# Changing a nanobody against an archaeal metallo-hydrolase

The target is an archaeal MBL fold metallo-hydrolase, or possibly one domain of it.

Target sequence: MEEELSLIVNLRGELIVVSGCSHRGVVNTVKYAMAVTGVPNVRAVIGGLHLMIFSEKRVARTIEELAKLEVKEFYIGHCTGEKAIKQFKSAFGEVVHRTKSGMVITL

Starting nanobody: QVQLQESGGGLVQAGGSLRLSCVASGRISEYWRYVWFRQAPGKERKFVAAIFLDNPRYAESVKGRFTISRDNAKNTVHLQMNSLKPEDTAVYYCHSEDVLDGKEYWGKGTQVTVSS

Folding the sequences together gives this model.
Amino acid sequence: MEEELSLIVNLRGELIVVSGCSHRGVVNTVKYAMAVTGVPNVRAVIGGLHLMIFSEKRVARTIEELAKLEVKEFYIGHCTGEKAIKQFKSAFGEVVHRTKSGMVITL
Amino acid sequence: QVQLQESGGGLVQAGGSLRLSCVASGRISEYWRYVWFRQAPGKERKFVAAIFLDNPRYAESVKGRFTISRDNAKNTVHLQMNSLKPEDTAVYYCHSEDVLDGKEYWGKGTQVTVSS
């Protein structure tokens, strides 16, 4: 069994979902966070979403699901995959931020 | 090959309304993002609104006054512009991007002029 850790923060009635490794996938992680907290608003998803192994169509479907959940911002790293990061930027534009070592995120 | 055609621009008095349309022709995928940009004379092109699937986003300066929507059956996106102000005067461009391959398309623009 692979160890999977996610951090869920309720910040002023909005969720911040931090994913280190997502066995269940980012969509399922966000849905789970909403269900266990009862908070419907997702302010940000942060992490390396581990999408580099998926086809462009599979990544686009993931993006579609995140759009339906109305996720407001994305802070995503190289573990997401360069092609997947580009697809996120194509779909969401300026609310997609590439993470770097030492980055400070102000929410 | 995809082409975008804007329409619905014109001259309107402050406080009035206009509805812009952008029709996409050609083969489009199910994962298209449509964006309206605007460019005033001598200024940089600025983001106005975007829609990906049914999830709209707006520039702060138009939030509450403008509404973006799409009609997938007609491959058309609309921008309803209410409570127009002189500072909304610009050429409005339709832009699209295919999320699958990143290909971008631009229309020729439609002029919107808001008089006081």
């Amino acid at each position: 069994m692979e160890e999977e850790l996610s951090l869920i923060v309720n910040l002023r009635g909005e969720l911040i979902v931090v994913s280190g490794c997502s066995h269940r996938g980012v969509v399922n992680t966000v849905k789970y966070a909403m269900a266990v907290t009862g908070v419907p608003n997702v302010r940000a998803v942060i992490g390396g979403l581990h999408l580099m192994i998926f086809s462009e169509k599979r990544v686009a479907r993931t993006i579609e699901e995140l759009a339906k959940l109305e996720v407001k911002e994305f802070y995503i790293g190289h573990c997401t995959g360069e092609k997947a990061i580009k697809q996120f930027k194509s779909a969401f534009g300026e609310v997609v931020h590439r993470t770097k070592s030492g980055m400070v995120i102000t929410l | 090959q995809v082409q975008l055609q804007e329409s619905g621009g014109g001259l309107v008095q402050a406080g009035g309304s206009l509805r812009l349309s952008c029709v996409a022709s050609g083969r489009i995928s199910e994962y298209w993002r449509y964006v309206w940009f605007r460019q005033a004379p001598g200024k940089e092109r600025k983001f106005v609104a975007a829609i990906f699937l049914d999830n709209p986003r707006y520039a702060e300066s138009v939030k509450g006054r403008f509404t973006i929507s799409r009609d997938n059956a007609k491959n058309t996106v609309h921008l309803q512009m209410n409570s127009l102000k002189p500072e909304d005067t610009a050429v409005y461009y339709c832009h699209s991007e295919d999320v699958l391959d990143g290909k971008e398309y631009w229309g020729k623009g439609t002029q919107v002029t808001v008089s006081s």

The target's site spans two helical stretches, Glu56 to Ala67 and Lys86 to Phe92, plus nearby loops. Numbering is sequential along each chain rather than following an antibody scheme.

All structures and binding outcomes here are computed predictions, not measurements. Each mutant is built from and compared with the template, the best design so far. Initially this is the starting nanobody, which has no reliable placement on the target.

## Serine 29 to histidine

What happens when the binder's Ser29, in CDR1, becomes histidine? The change is predicted to be harmful. Neither version docks convincingly, so no contacts explain it.

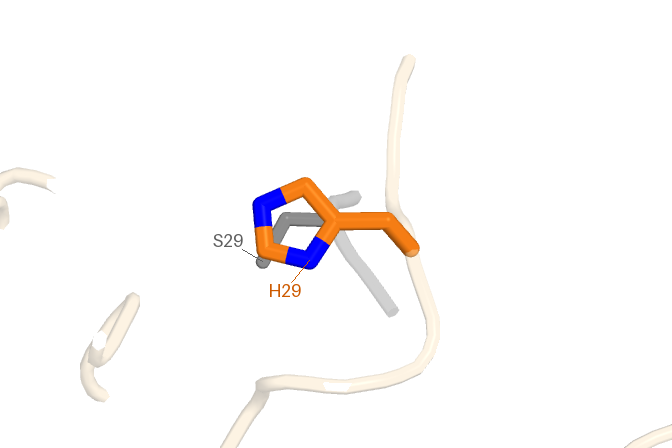
Serine 29 to histidine, with no target residue close enough to draw; close-ups show old side chains gray, new ones orange and target residues blue. Dashes in these pictures mark polar contacts in a single prediction; the text follows the consensus of the predictions, so the two can differ.

## Tyrosine 31 to leucine

How does leucine fare in place of the binder's CDR1 Tyr31? It is predicted to be harmful. An aromatic ring and hydroxyl are lost, but the placement is too uncertain to say which matters.

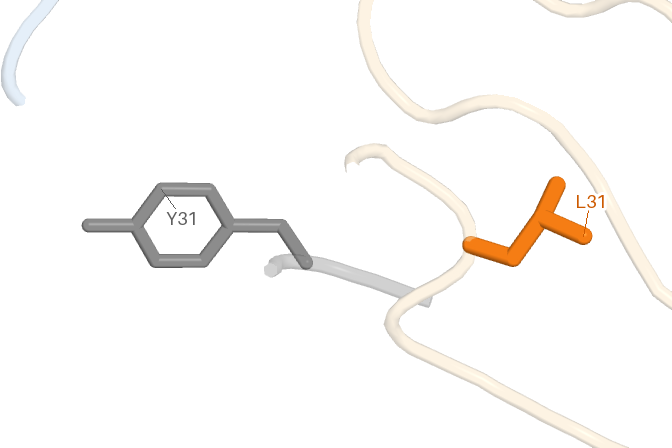
Tyrosine 31 to leucine, old binder overlaid on the new pose, with no target residue in range.

## Phenylalanine 52 to isoleucine

What follows if the binder's Phe52, in CDR2, becomes isoleucine? The prediction is a harmful change. Both are hydrophobic, so size or shape may matter, though neither pose is reliable.

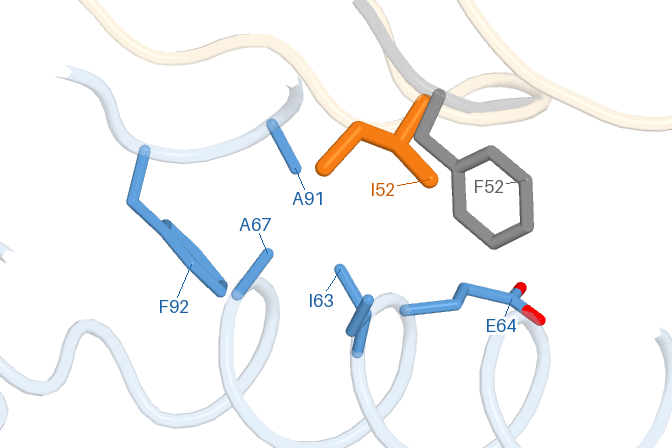
Phenylalanine 52 to isoleucine, old binder overlaid on the new pose, near target Ile63, Ala67 and Phe92.

## Arginine 33 to glutamate

What does glutamate do in place of the binder's CDR1 Arg33? Reversing this charge is predicted to be harmful. No dependable interface shows why.

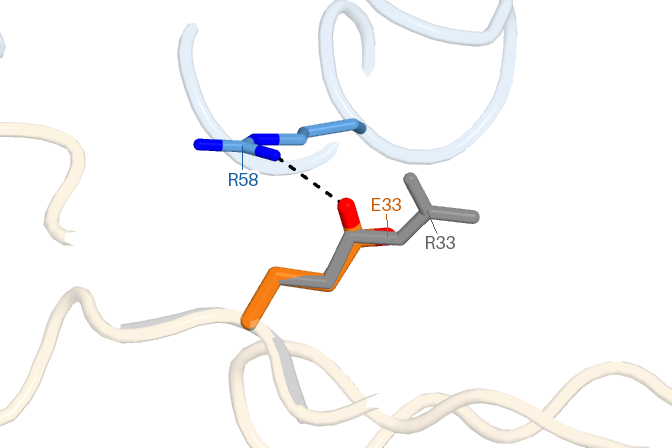
Arginine 33 to glutamate, old binder overlaid on the new pose, near target Arg58.

## Leucine 53 to asparagine, valine 99 to threonine

What if the binder takes asparagine at CDR2 Leu53 and threonine at CDR3 Val99? The pair is predicted to be harmful. Both make hydrophobic positions polar, but neither can be blamed alone, and docking stays uncertain.

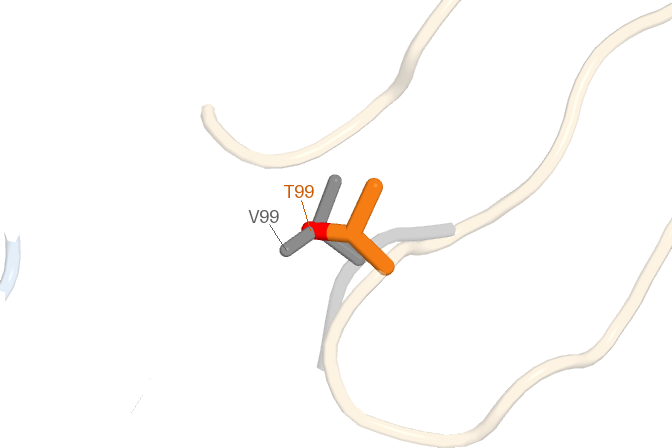
Valine 99 to threonine, old binder overlaid on the new pose, with no target residue in range.

## Phenylalanine 52 to tyrosine

How does tyrosine do at the binder's Phe52? It is predicted to be harmful, despite keeping the ring. No trustworthy pose explains the cost of the added hydroxyl.

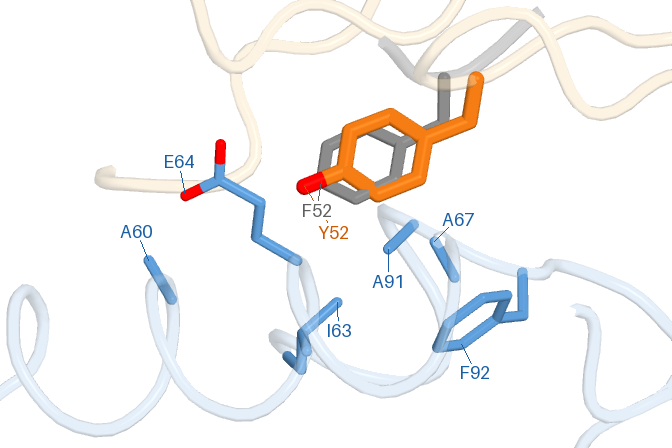
Phenylalanine 52 to tyrosine, near target Ile63, Glu64, Ala67 and Phe92.

## Asparagine 55 to phenylalanine, arginine 57 to serine

What if the binder's CDR2 takes phenylalanine at Asn55 and serine at Arg57? Together they are predicted to be harmless, but no help. Gaining a ring and losing a charge leaves the placement unresolved.

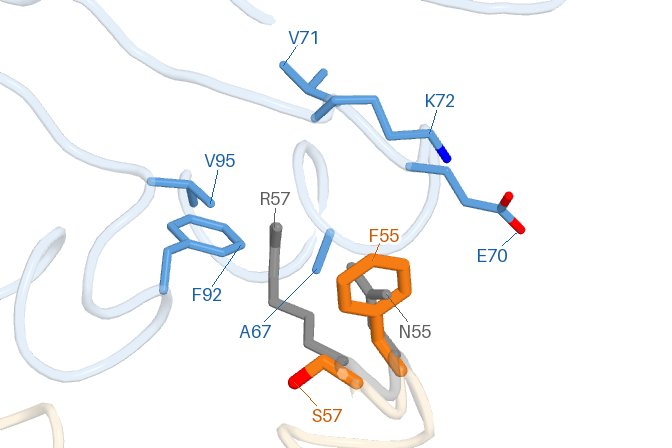
Asparagine 55 to phenylalanine and arginine 57 to serine, near target Ala67, Glu70 and Val95.

## Arginine 33 to alanine

What comes of trimming the binder's Arg33 to alanine? This is predicted to be harmful, with docking still uncertain. Since glutamate also fares worse, arginine's length or charge may be useful. The starting nanobody remains the template.

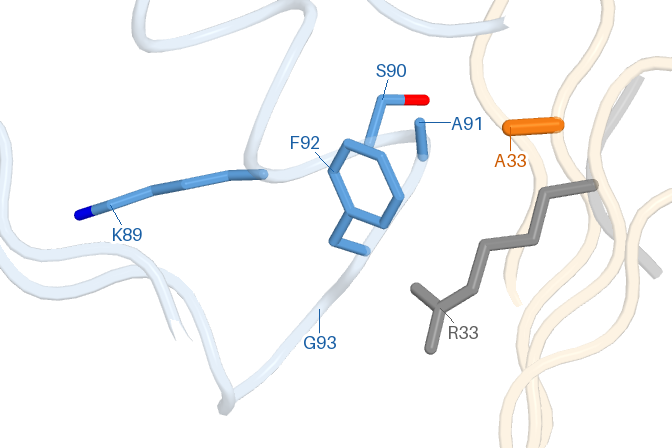
Arginine 33 to alanine, near target Ser90, Ala91 and Phe92.

## Glutamate 30 to lysine

What happens when the binder's Glu30, in CDR1, becomes lysine? The change is predicted to be helpful. A credible pose emerges, with Lys30 forming a salt bridge to the target's Glu64. Glutamate would presumably repel that acidic partner. This mutant becomes the template.

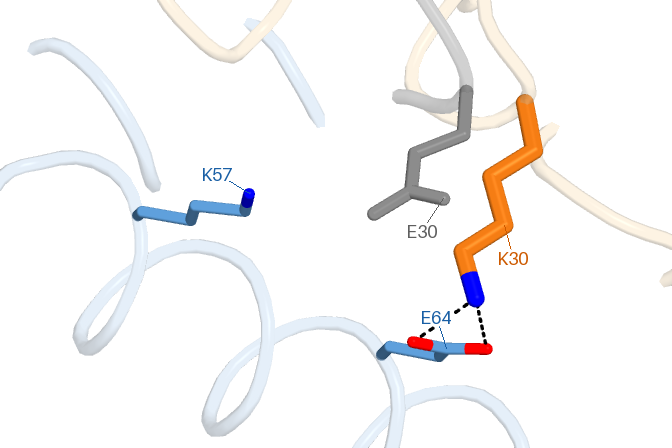
Glutamate 30 to lysine, with target Lys57 and Glu64.

## Tyrosine 31 to threonine

How does threonine fare at the binder's Tyr31? It is predicted to be harmful. Tyrosine lies against the target's Ala60 and Glu64 and hydrogen-bonds to Glu64, whereas the mutant has no reliable pose. Threonine keeps a hydroxyl but probably lacks the reach and packing surface.

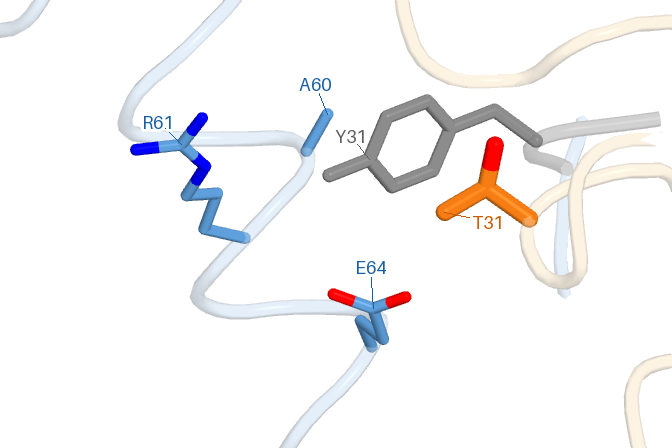
Tyrosine 31 to threonine, near target Ala60, Arg61 and Glu64.

## Tyrosine 31 to threonine, arginine 33 to glutamate

What if the binder takes both threonine at Tyr31 and glutamate at Arg33? The combination is predicted to be very harmful, and docking becomes uncertain. Besides Tyr31's contacts, the template has Arg33 packing against the target's Ala91 and Phe92 and hydrogen-bonding to Ala91's backbone. Glutamate cannot donate that bond, which may explain a larger loss than with threonine alone.

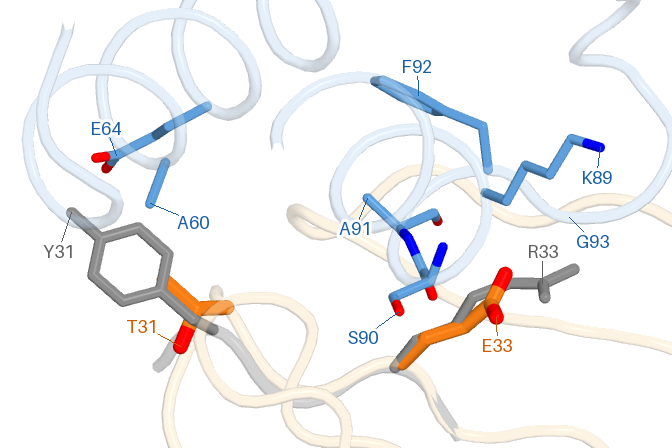
Tyrosine 31 to threonine and arginine 33 to glutamate, overlaid on the template's pose, near target Glu64, Ala91 and Phe92.

## Asparagine 55 to leucine

What does leucine do in place of the binder's Asn55? The prediction is that it is harmful. Asparagine hydrogen-bonds to the backbone of the target's Ala67, which leucine's side chain cannot do. That may be why the pose becomes unreliable in this template.

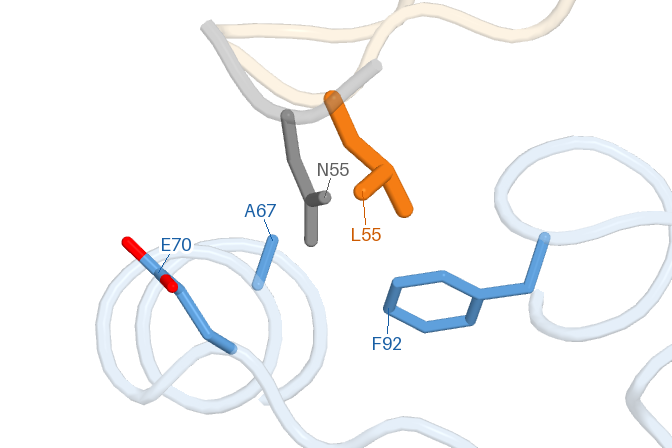
Asparagine 55 to leucine, near target Ala67, Glu70 and Phe92.

## Valine 99 to serine

What follows when the binder's Val99 becomes serine? It is predicted to be very harmful. Valine nestles against the target's Gln87, Ser90 and Ala91, with a backbone hydrogen bond to Gln87. The mutant has no convincing placement, suggesting that small, polar serine cannot replace this packing. The template still carries only the Lys30 change.

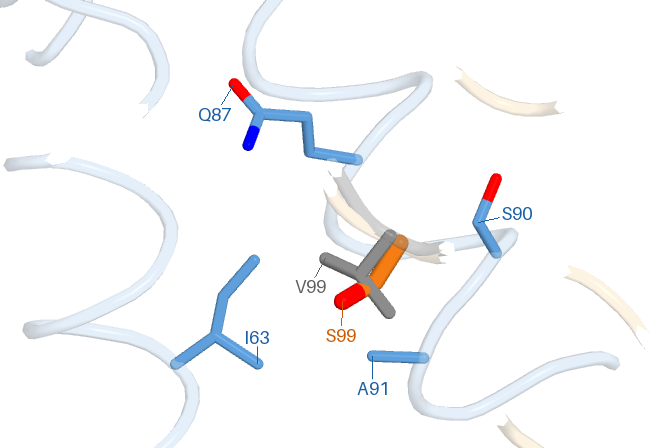
Valine 99 to serine, near target Ile63, Gln87, Ser90 and Ala91.

## Tryptophan 32 to methionine, glutamate 97 to alanine

What if the binder takes methionine at CDR1 Trp32 and alanine at CDR3 Glu97? The pair is predicted to be helpful. Neither residue at 32 consistently touches the target. Ala97 still packs against the target's Ser90 but gives up glutamate's hydrogen bond to it. Avoiding a partly buried charge might compensate, though neither change is isolated. Both enter the template.

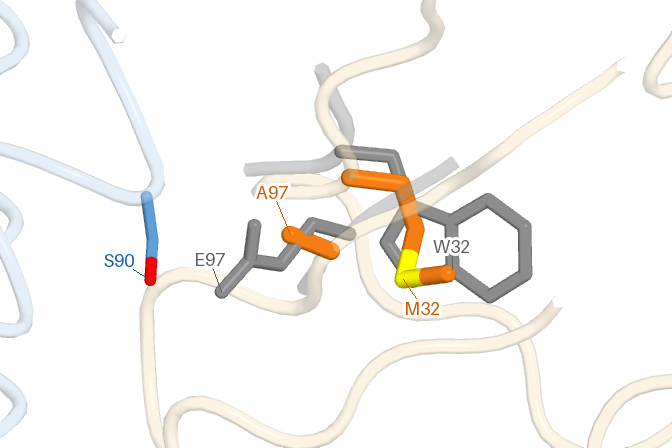
Tryptophan 32 to methionine and glutamate 97 to alanine, with target Ser90.

## Tyrosine 34 to phenylalanine, glycine 102 to threonine

How do phenylalanine at the binder's CDR1 Tyr34 and threonine at its CDR3 Gly102 fare? Together they are predicted to be helpful. Position 34 makes no lasting target contact either way. Glycine only grazes the target's Ser90, whereas threonine rests against Lys86 and Gln87, and binder Val99 gains contact with target Ala60. The added packing is a plausible cause, but Phe34 may contribute. Both are carried forward.

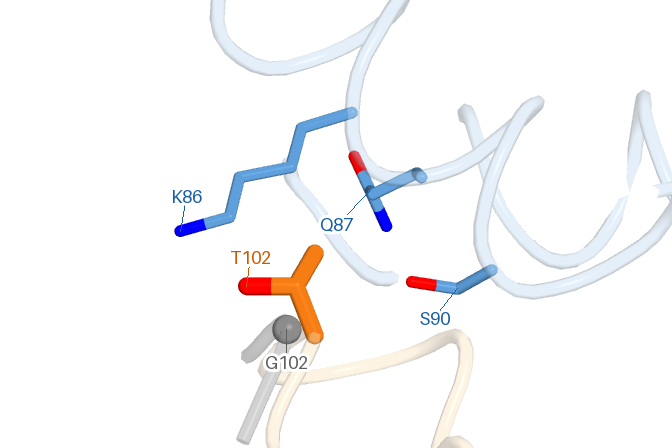
Glycine 102 to threonine, with target Lys86, Gln87 and Ser90.

## Serine 29 to histidine

What does histidine do at the binder's Ser29 in the current template? Here it is predicted to be helpful, unlike in the starting nanobody. Contacts do not explain this: neither residue steadily touches the target, while binder Arg33 loses contact with target Phe92 and binder Val99 with target Ile63. An effect on CDR1's shape is possible. His29 joins the template.

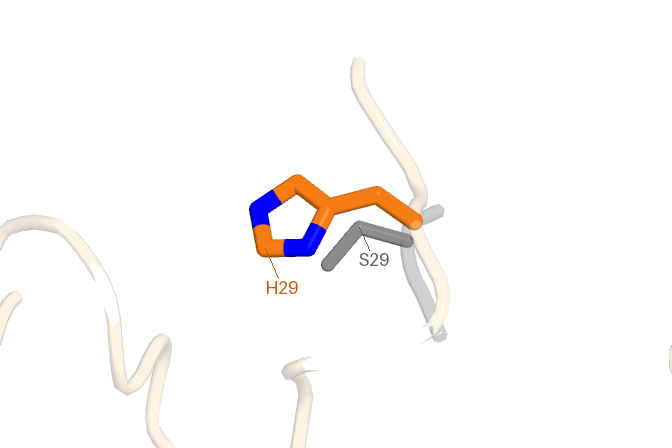
Serine 29 to histidine, with no target residue in range.

## Asparagine 55 to leucine, threonine 102 to valine

What if the binder takes leucine at Asn55 and valine at Thr102? The pair is predicted to be harmless, with no clear gain. Asparagine now only brushes the target's Ala67, so leucine, which packs there, may have less to disrupt than before. Valine keeps threonine's contacts with target Lys86 and Gln87 and adds Lys83, but binder Arg57 loses target Val95. Neither change is kept.

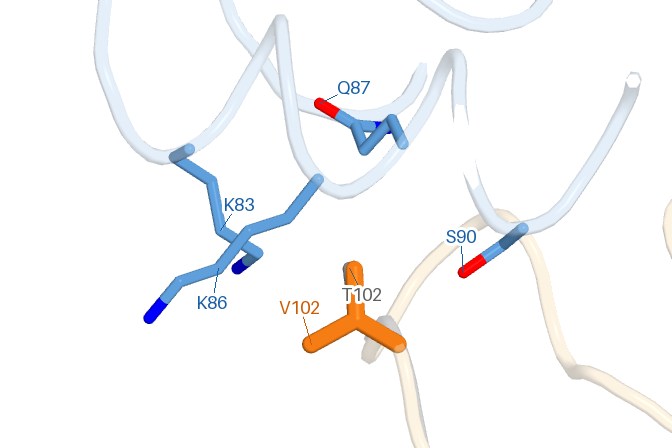
Threonine 102 to valine, with target Lys83, Lys86 and Gln87.

## What this target wants from a binder

The best design carries His29, Lys30, Met32, Phe34, Ala97 and Thr102. Its modelled interface is confident, and it is predicted to fare far better than the start.

Final nanobody: QVQLQESGGGLVQAGGSLRLSCVASGRIHKYMRFVWFRQAPGKERKFVAAIFLDNPRYAESVKGRFTISRDNAKNTVHLQMNSLKPEDTAVYYCHSADVLDTKEYWGKGTQVTVSS

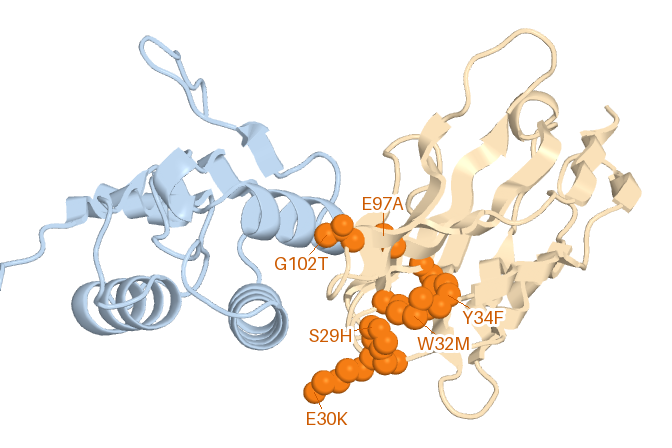
The final complex, with the target pale blue, the binder pale orange and the changed side chains as orange spheres.

In the binder's CDR1, the predictions favor a positive charge at 30 and tyrosine at 31, both engaging the target's Glu64, plus arginine at 33 against Ala91.

In CDR2, they favor phenylalanine at 52, packed against the target's Ile63, Ala67 and Ala91, although its alternatives were tried only before a reliable pose existed. Binder Leu53 and Arg57 add packing against target Glu64 and Val95, respectively.

In CDR3, they favor hydrophobic valine at 99 against the target's Gln87, Ser90 and Ala91. Small Ala97 fits beside target Ser90, the untested Leu100 meets target Lys57, and threonine or valine at 102 covers target Lys86 and Gln87.

The predictions argue against glutamate at binder positions 30 and 33, smaller side chains at 31 and 33, isoleucine or tyrosine at 52, and serine at 99. Histidine at 29 and leucine at 55 fare differently in different backgrounds, so each needs judging within the design that carries it.